# Minibinder substitutions against flagellar FliJ

The target is the flagellar FliJ protein from Desulfocapsaceae.

Target sequence: MMKPFSLQTVLNHRKRLEDIAQHRYLEAKKTLSIIETKLDDASHALTLFIAESAQLQQEGIGITELIRHEERIAAQRQNIQAIKKNLAEKKQLVEKEQQNLLLRSKEHQILERLKETQNKAWHAYLNKQEAAMLDEIATTRHEPDLF

Starting minibinder: MKLTNIEIFIVLDIVSDVYNEYKKKGDVKKPKKIAKKEYKRLLKLAEKRKGNPYKAKRILFVASIVKDLIEILENPDFNEESLMKFLEKLEKLL

Folding the sequences together gives this model.
Amino acid sequence: MMKPFSLQTVLNHRKRLEDIAQHRYLEAKKTLSIIETKLDDASHALTLFIAESAQLQQEGIGITELIRHEERIAAQRQNIQAIKKNLAEKKQLVEKEQQNLLLRSKEHQILERLKETQNKAWHAYLNKQEAAMLDEIATTRHEPDLF
Amino acid sequence: MKLTNIEIFIVLDIVSDVYNEYKKKGDVKKPKKIAKKEYKRLLKLAEKRKGNPYKAKRILFVASIVKDLIEILENPDFNEESLMKFLEKLEKLL
């Protein structure tokens, strides 16, 4: 018969904290991947805008249309810079969530190892001479006061 | 110095009693009383066993670990992270 782990409540709580940290890390990675795709798409669009402008200039374009194309290219360059800033922020978030996950995983593993040790000690207690020492310490812990 | 499996079992039971009392109200007043009572019990037990120096030394080692628990409970910034650091140190004594 197994004795219940003395700190099972703490172990359960740390397992829940690890699970939460894992979810947050995976969501941060998912968000980073989305922003990376957004940057690739915006960069590709800029390349196309520049090529279109160059071709129209060779075909003879009016000044009003040239200004419109230049404004579109400038706007896309600014959009790309905003995406790059967001990307840097999401990379930092992923790093922070990864460190939190490592901490919670370590804490959970400490409790799992203590549980394994308690189980081994309980089995050893049932079958060994060390039972007399444990009984003496445990008995005096619960000894009633005389009135 | 390393804890035996029996000694870690005793320490974990004490920590469990302290933690469960802490969880009830979120203060350390009664948890400290529990830990101090256990510390005094272990010192008295070691005195009873002074005729066996090995046994007395082992009991005093367990008592020193309970004293470390008392010291973290006396820190006004005590929280569950303080307990986790104590448990990490305890694991290293295995």
């Amino acid at each position: 018969m197994m004795k219940p782990f003395s700190l099972q409540t703490v172990l359960n709580h740390r397992k829940r904290l690890e699970d939460i940290a894992q979810h947050r890390y995976l969501e941060a990675k998912k968000t980073l991947s989305i922003i990376e795709t957004k940057l690739d798409d915006a960069s590709h669009a800029l390349t196309l805008f520049i090529a279109e402008s160059a071709q129209l200039q060779q075909e003879g374009i009016g000044i009003t249309e040239l200004i419109r194309h230049e404004e579109r290219i400038a706007a896309q360059r600014q959009n790309i810079q905003a995406i790059k800033k967001n990307l840097a922020e999401k990379k930092q978030l992923v790093e922070k969530e990864q460190q939190n996950l490592l901490l919670r995983s370590k804490e959970h593993q400490i409790l799992e190892r203590l549980k394994e040790t308690q189980n081994k000690a309980w089995h050893a207690y049932l079958n060994k001479q060390e039972a007399a020492m444990l009984d003496e310490i445990a008995t005096t812990r619960h000894e009633p006061d005389l009135f | 110095m390393k804890l035996t499996n029996i000694e870690i079992f005793i320490v974990l039971d004490i920590v469990s009693d302290v933690y469960n009392e802490y969880k009830k109200k979120g203060d350390v007043k009664k948890p400290k009383k529990i830990a101090k009572k256990e510390y005094k019990r272990l010192l008295k037990l070691a005195e009873k066993r002074k005729g066996n120096p090995y046994k007395a030394k082992r009991i005093l080692f367990v008592a020193s670990i309970v004293k470390d628990l008392i010291e973290i409970l006396e820190n006004p910034d005590f929280n569950e992270e303080s307990l986790m650091k104590f448990l990490e140190k305890l694991e290293k004594l295995l």

All structures and binding effects described here come from computation rather than from experiment.

## Round 1: K55I and M84E

Binder K55, in helix 3, has no lasting contact with the target, while M84, in helix 4, lies against target R14, E107 and L111. With both replaced, predicted affinity falls sharply, and the starting design remains the incumbent.

The complex can no longer be modelled with confidence, so new contacts cannot be assigned. M84E is the likelier cause, since it would put a negative charge beside target E107 and remove a nonpolar partner for L111.

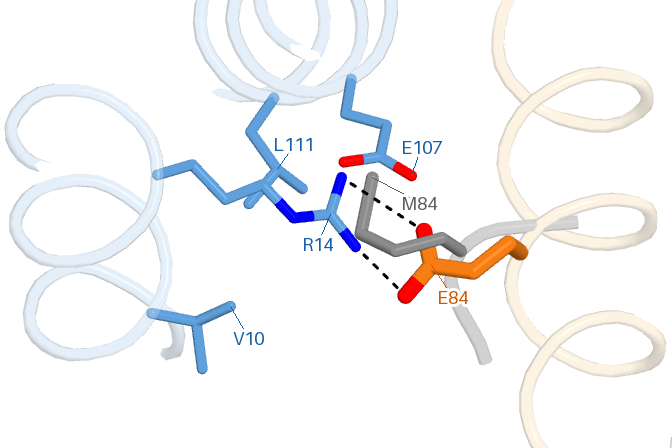
M84E is shown with target V10, R14, E107 and L111 (old side chain gray, new one orange, target residues blue). Only one of the repeated predictions is pictured each time, with dashes for its possible hydrogen bonds; a bond that most other predictions lack is treated as absent in the text.

## Round 2: N5P and I8V

Both substitutions lie early in binder helix 1, where N5 rests on target A121 and I8 only grazes target T117. The pair comes out ahead in the prediction and is carried forward as the new incumbent.

P5 touches target T117 as well as A121, and V8 settles against T117, although binder L87 loses target L111. Compact side chains may fit closely against these small target residues, and proline is often comfortable at the start of a helix. Neither substitution can be credited separately.

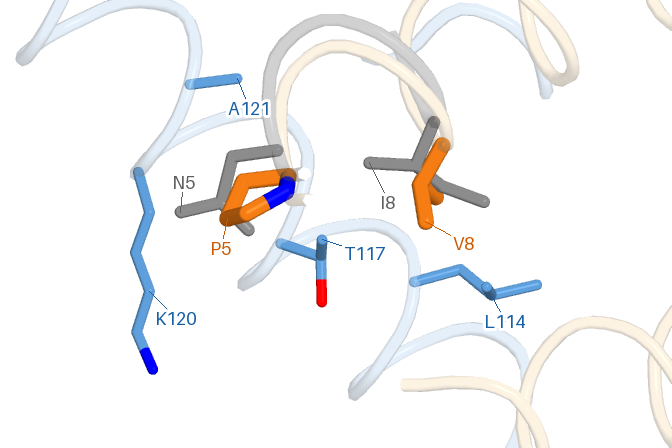
N5P and I8V appear beside target L114, T117, K120 and A121.

## Round 3: P5V and L83I

Binder P5 contacts target T117 and A121, and L83, in helix 4, brushes target V10. The modelled interface deteriorates, so the incumbent stays.

V5 keeps both of proline's partners, but I83 has no consistent contact. Binder E91 gains target L114, while binder E80 loses its hydrogen bond to target H13 and its packing against R14. Both new residues branch at the β-carbon, which can be awkward in a helix, but it is unclear which one is responsible.

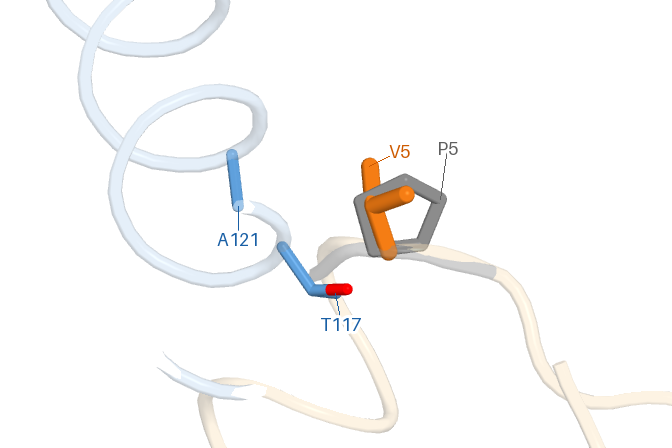
P5V is drawn with target T117 and A121.

## Round 4: I6M

In binder helix 1, I6 makes only glancing contact with target A121. The substitution is expected to enhance affinity, and M6 joins P5 and V8 in the incumbent.

M6 sits properly against target A121. A longer side chain without a β-branch probably suits both the helix and the reach to the target better than isoleucine does.

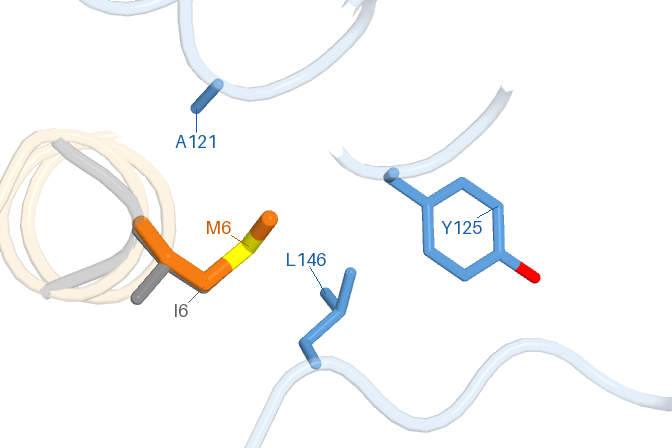
I6M is shown near target A121, Y125 and L146.

## Round 5: E81R and M84L

In binder helix 4, E81 forms salt bridges with target R14 and R104, though it also lies near the like-charged E107. Binder M84 touches target R14, E107 and L111. This combination is predicted to be deleterious and is not kept.

R81 loses the salt bridges and brings a positive charge close to target R104. L84 retains target R14 and E107 but misses L111, and binder E80 loses target V10 and H13. Charge repulsion and leucine's shorter reach could each contribute.

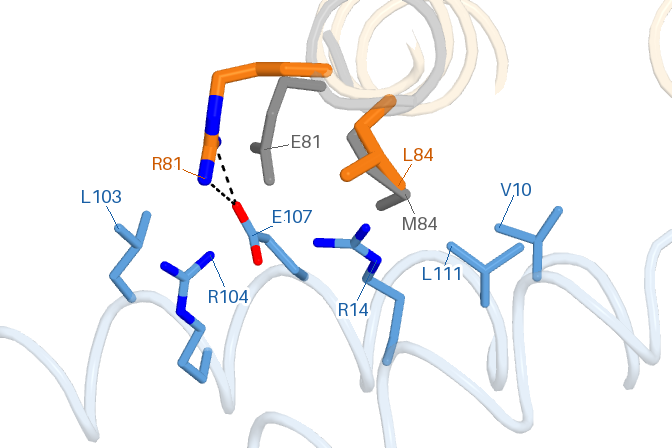
M84L and E81R are displayed with target V10, R14, L103, R104, E107 and L111.

## Round 6: M6V and M84N

These substitutions replace the binder methionine that touches target A121 and the one that spans target R14, E107 and L111. The variant comes out far behind in the prediction, and the incumbent keeps both methionines.

V6 makes no lasting contact. N84 hydrogen-bonds to target R14 and E107 but gives up L111, and contacts rearrange along binder helix 1. The new hydrogen bonds apparently cannot make up for the lost nonpolar packing, although the damage cannot be divided between the two positions.

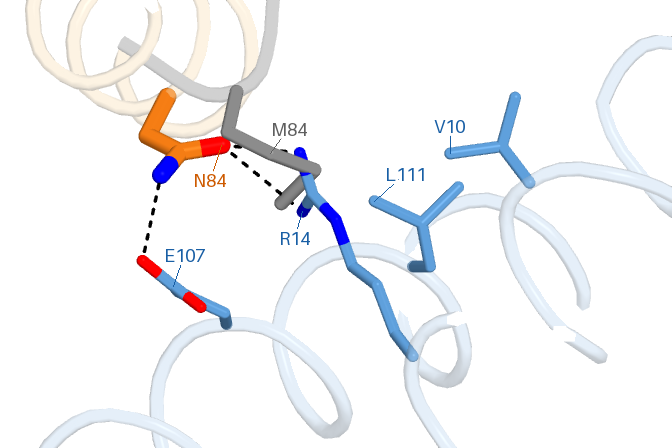
M84N is shown among target V10, R14, E107 and L111.

## Round 7: L45M and K55I

Binder L45, in helix 2, leans on F147 at the target's C-terminus, and binder K55 now skims the same residue. Predicted affinity is essentially unchanged, and the incumbent stands.

Neither M45 nor I55 holds a contact, which suggests that target F147 contributes little. The tolerance of K55I here also points to M84E as the cause of the large drop in round 1.

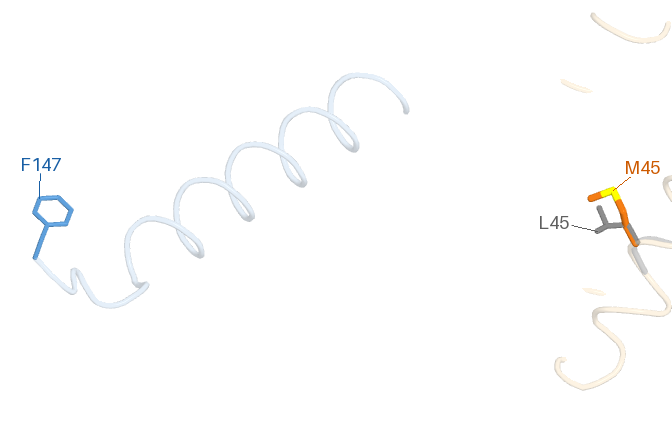
L45M is drawn next to target F147.

## Round 8: M6K and F9A

Binder M6 touches target A121, and F9, one turn along helix 1, lies among target K3, Q118, A121 and W122. Together the substitutions are predicted to be neutral and are not adopted.

K6 only grazes target A121, and A9 has faint contact with Q118 and A121. Meanwhile binder D13 gains a salt bridge with target K3, and binder L94 reaches target L114. These gains may offset the losses, or the phenylalanine may matter less than its contacts suggest.

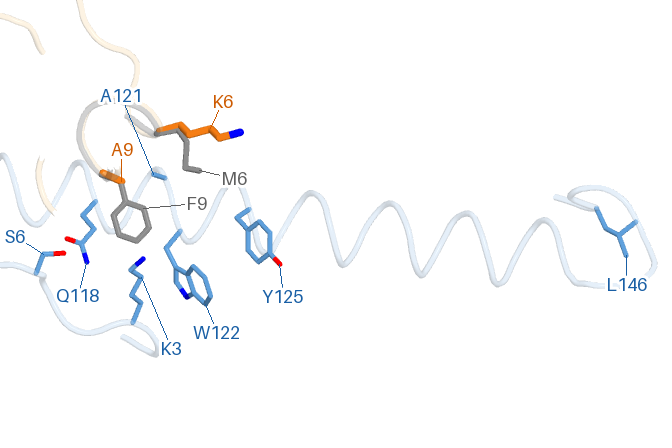
F9A and M6K appear with target K3, S6, Q118, A121, W122, Y125 and L146.

## Round 9: L12S and L42N

Binder L12, in helix 1, rests against target L114, whereas L42, in helix 2, has no regular target partner. The pair is expected to reduce affinity, leaving the incumbent in place.

The binder shifts on the target. S12 contacts target L7 instead of L114, N42 stays out of the interface, and binder E80 loses target V10 and H13. Serine is probably too small and polar for this leucine-rich patch, though L42N could also disturb the binder's own fold.

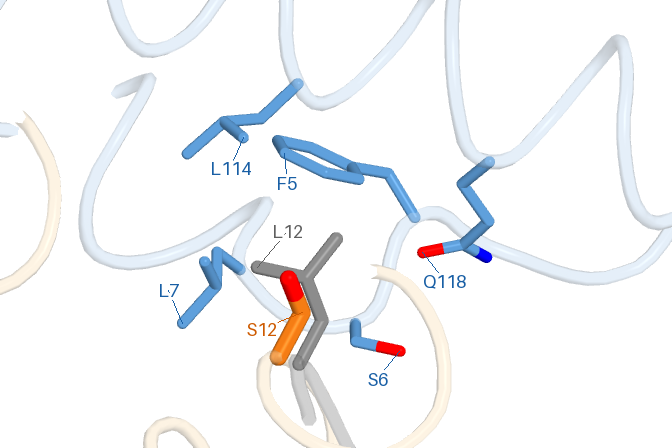
L12S is shown with target F5, S6, L7, L114 and Q118.

## Round 10: L87I

From binder helix 4, L87 contacts target L7 and L114. With isoleucine in its place, predicted affinity falls, so leucine is retained.

I87 keeps target L7 but loses L114. Binder M6 and Y19 pick up target Y125 and T9, respectively, while binder V8, F9 and E80 each lose a partner. Since leucine and isoleucine are equally large and similarly hydrophobic, the site appears to select for shape.

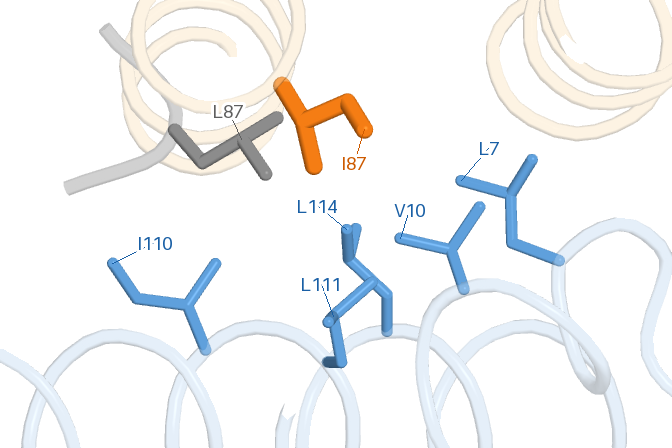
L87I is displayed beside target L7, V10, I110, L111 and L114.

## Round 11: L94Q

L94, in the loop that ends the binder, touches target R113 and T117. The prediction puts the variant level with the incumbent, which stays.

Q94 loses target R113 but remains against T117 and forms a hydrogen bond with it. At this terminal position, a polar contact seems able to stand in for a nonpolar one.

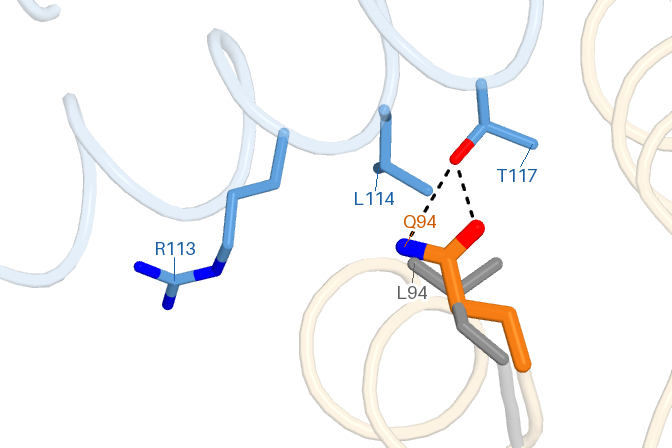
L94Q is drawn with target R113, L114 and T117.

## Round 12: I10L and L87F

Binder I10, in helix 1, touches target F147, and binder L87 bridges target L7 and L114. The modelled interface deteriorates, and neither substitution is carried forward.

L10 loses its contact. F87 keeps both partners and adds target L111, but binder P5 loses target T117, and binder E80 loses target V10 and its hydrogen bond to H13. The larger ring may nudge the helices out of position, consistent with a site that selects for shape, although I10L could share the blame.

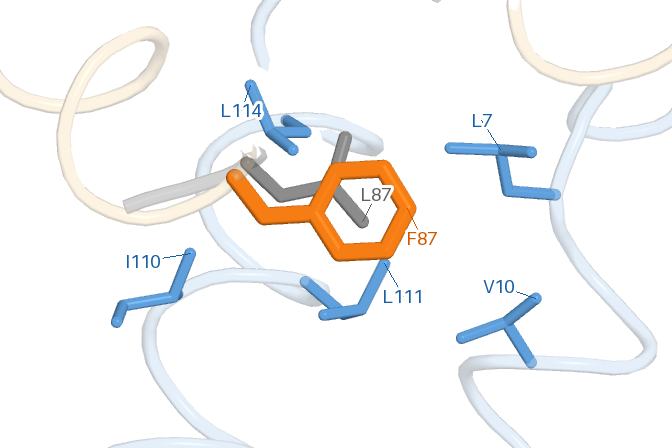
L87F is shown amid target L7, V10, I110, L111 and L114.

## Round 13: M6R and E88S

Binder M6 lies against target A121. In binder helix 4, E88 forms a salt bridge with target K106 and touches I110. Predicted affinity holds about steady, and the incumbent is unchanged.

R6 and S88 only skim target A121 and I110, respectively, and binder L94 gains target L114. The lost salt bridge seems dispensable. As in round 8, a long, unbranched residue is tolerated at binder position 6 even with little contact, so methionine's edge over isoleucine may not come from packing alone.

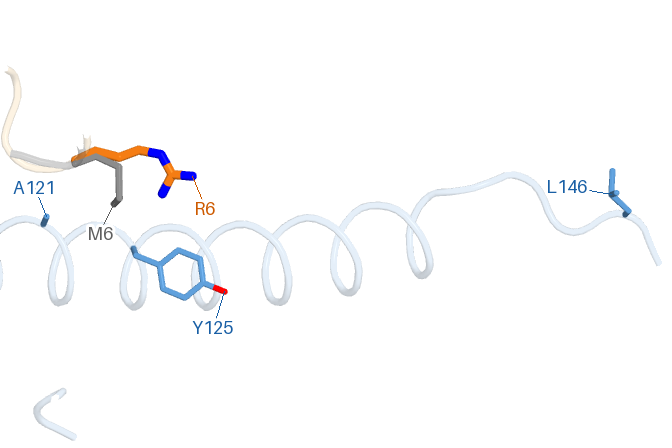
M6R appears near target A121, Y125 and L146.

## Round 14: P5S and F9W

Binder P5 covers target T117 and A121, while binder F9 meets target K3, Q118, A121 and W122. The combination comes out neither ahead nor behind in the prediction and is set aside.

S5 keeps only target A121. W9 retains all of phenylalanine's partners and extends to target Y125, but binder M6 loses A121. Gains and losses may cancel, or this end of the interface may simply be forgiving.

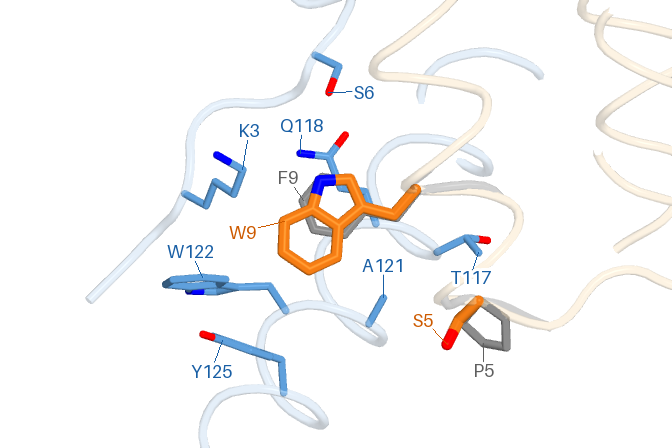
F9W and P5S are shown with target K3, S6, T117, Q118, A121, W122 and Y125.

## Round 15: E88R

Binder E88 pairs with target K106 and rests on I110. Reversing its charge is predicted to be neutral, so the incumbent keeps the glutamate.

R88 still lies against target I110, presumably through its aliphatic stem, and binder L94 gains target L114. The salt bridge is gone, as in round 13, which supports the inference that it adds little.

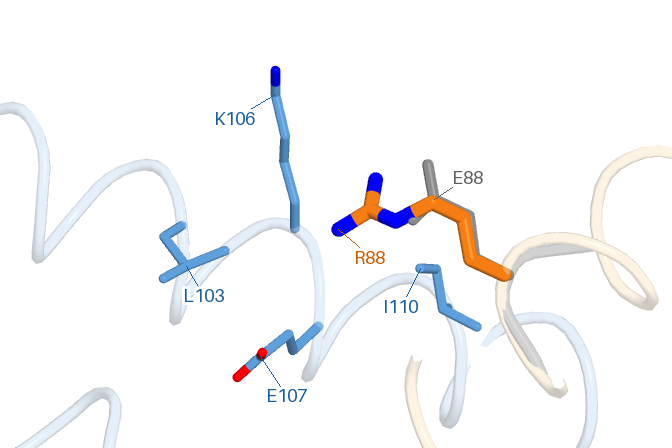
E88R is drawn alongside target L103, K106, E107 and I110.

## Round 16: F9N

This substitution replaces only the binder ring that sits among target K3, Q118, A121 and W122. No clear change in affinity is expected, and F9 remains in the incumbent.

N9 hydrogen-bonds to target K3 and Q118. Binder L12 gains target Q118, binder L94 gains target L114, and binder D13 forms a salt bridge with target K3, as it does with A9. Polar contacts appear able to compensate for the ring at this partly polar site.

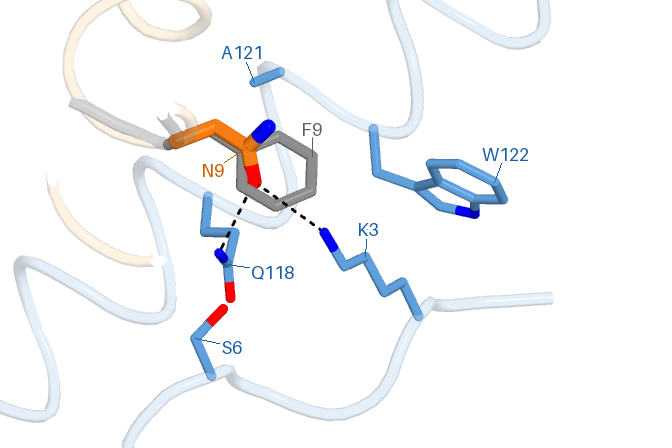
F9N is displayed with target K3, S6, Q118, A121 and W122.

## Round 17: I10F and V15A

In binder helix 1, I10 contacts target F147 and V15 contacts target L7. The modelled interface neither improves nor deteriorates appreciably, and the incumbent stays.

F10 has no stable partner. A15 only brushes target L7, but binder S16 gains contact with it and may compensate. Losing target F147 again carries no evident cost, which hints that L87F was the more damaging substitution in round 12.

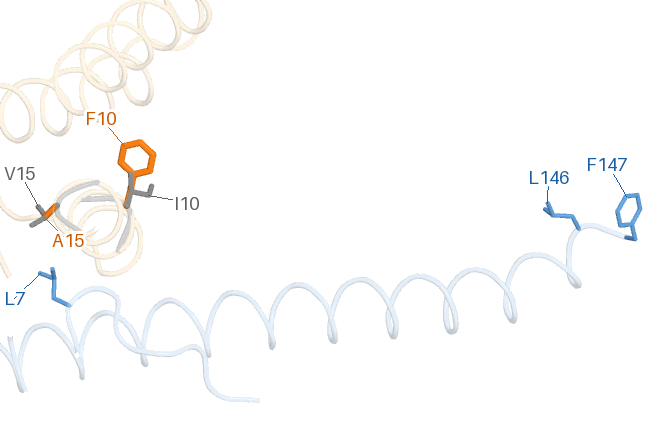
V15A and I10F are shown with target L7, L146 and F147.

## The best design

The best design is the incumbent from round 4, carrying N5P, I6M and I8V. It comes out far ahead of the starting design in the prediction, and its interface is modelled with confidence.

Final sequence: MKLTPMEVFIVLDIVSDVYNEYKKKGDVKKPKKIAKKEYKRLLKLAEKRKGNPYKAKRILFVASIVKDLIEILENPDFNEESLMKFLEKLEKLL

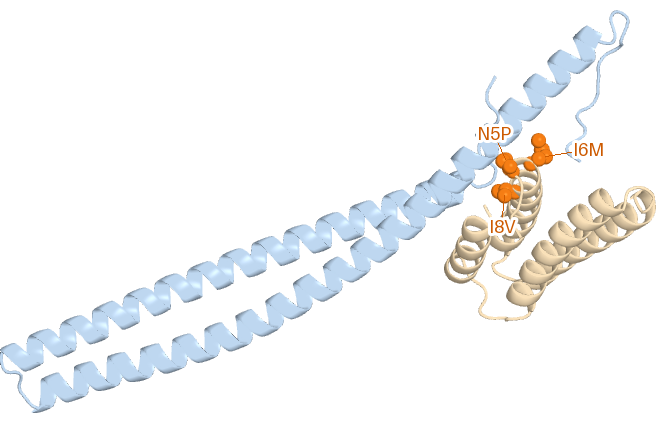
The whole final complex is shown with the target in pale blue, the binder in pale orange and the side chains that differ from the start as orange spheres.

## What the target wants from a binder

The predictions favor a binder whose helices 1 and 4 cover the nonpolar patch of target L7, L111 and L114. They support leucine at binder position 87, where isoleucine alone is predicted to be deleterious and phenylalanine shows no benefit. They also support methionine at 84 and leucine at 12, although those positions change only in paired substitutions.

Beside this patch, the predictions favor keeping binder E81 acidic, facing target R14 and R104. Binder E80 is never substituted, but it loses contact with target V10 or H13 in many variants that fall behind, so its fit is worth watching.

Near target T117 and A121, the favored arrangement is compact residues at binder positions 5 and 8, here proline and valine, with a long, unbranched side chain such as methionine at 6. Binder positions 9, 88 and 94 accept quite different chemistry, and contacts with target F147 appear optional.

The predictions argue against acidic or short polar residues at binder position 84, positive charge at 81, a small polar residue at 12, and β-branching at 6 or 87. Extra hydrogen bonds or a larger ring are not, by themselves, expected to enhance affinity.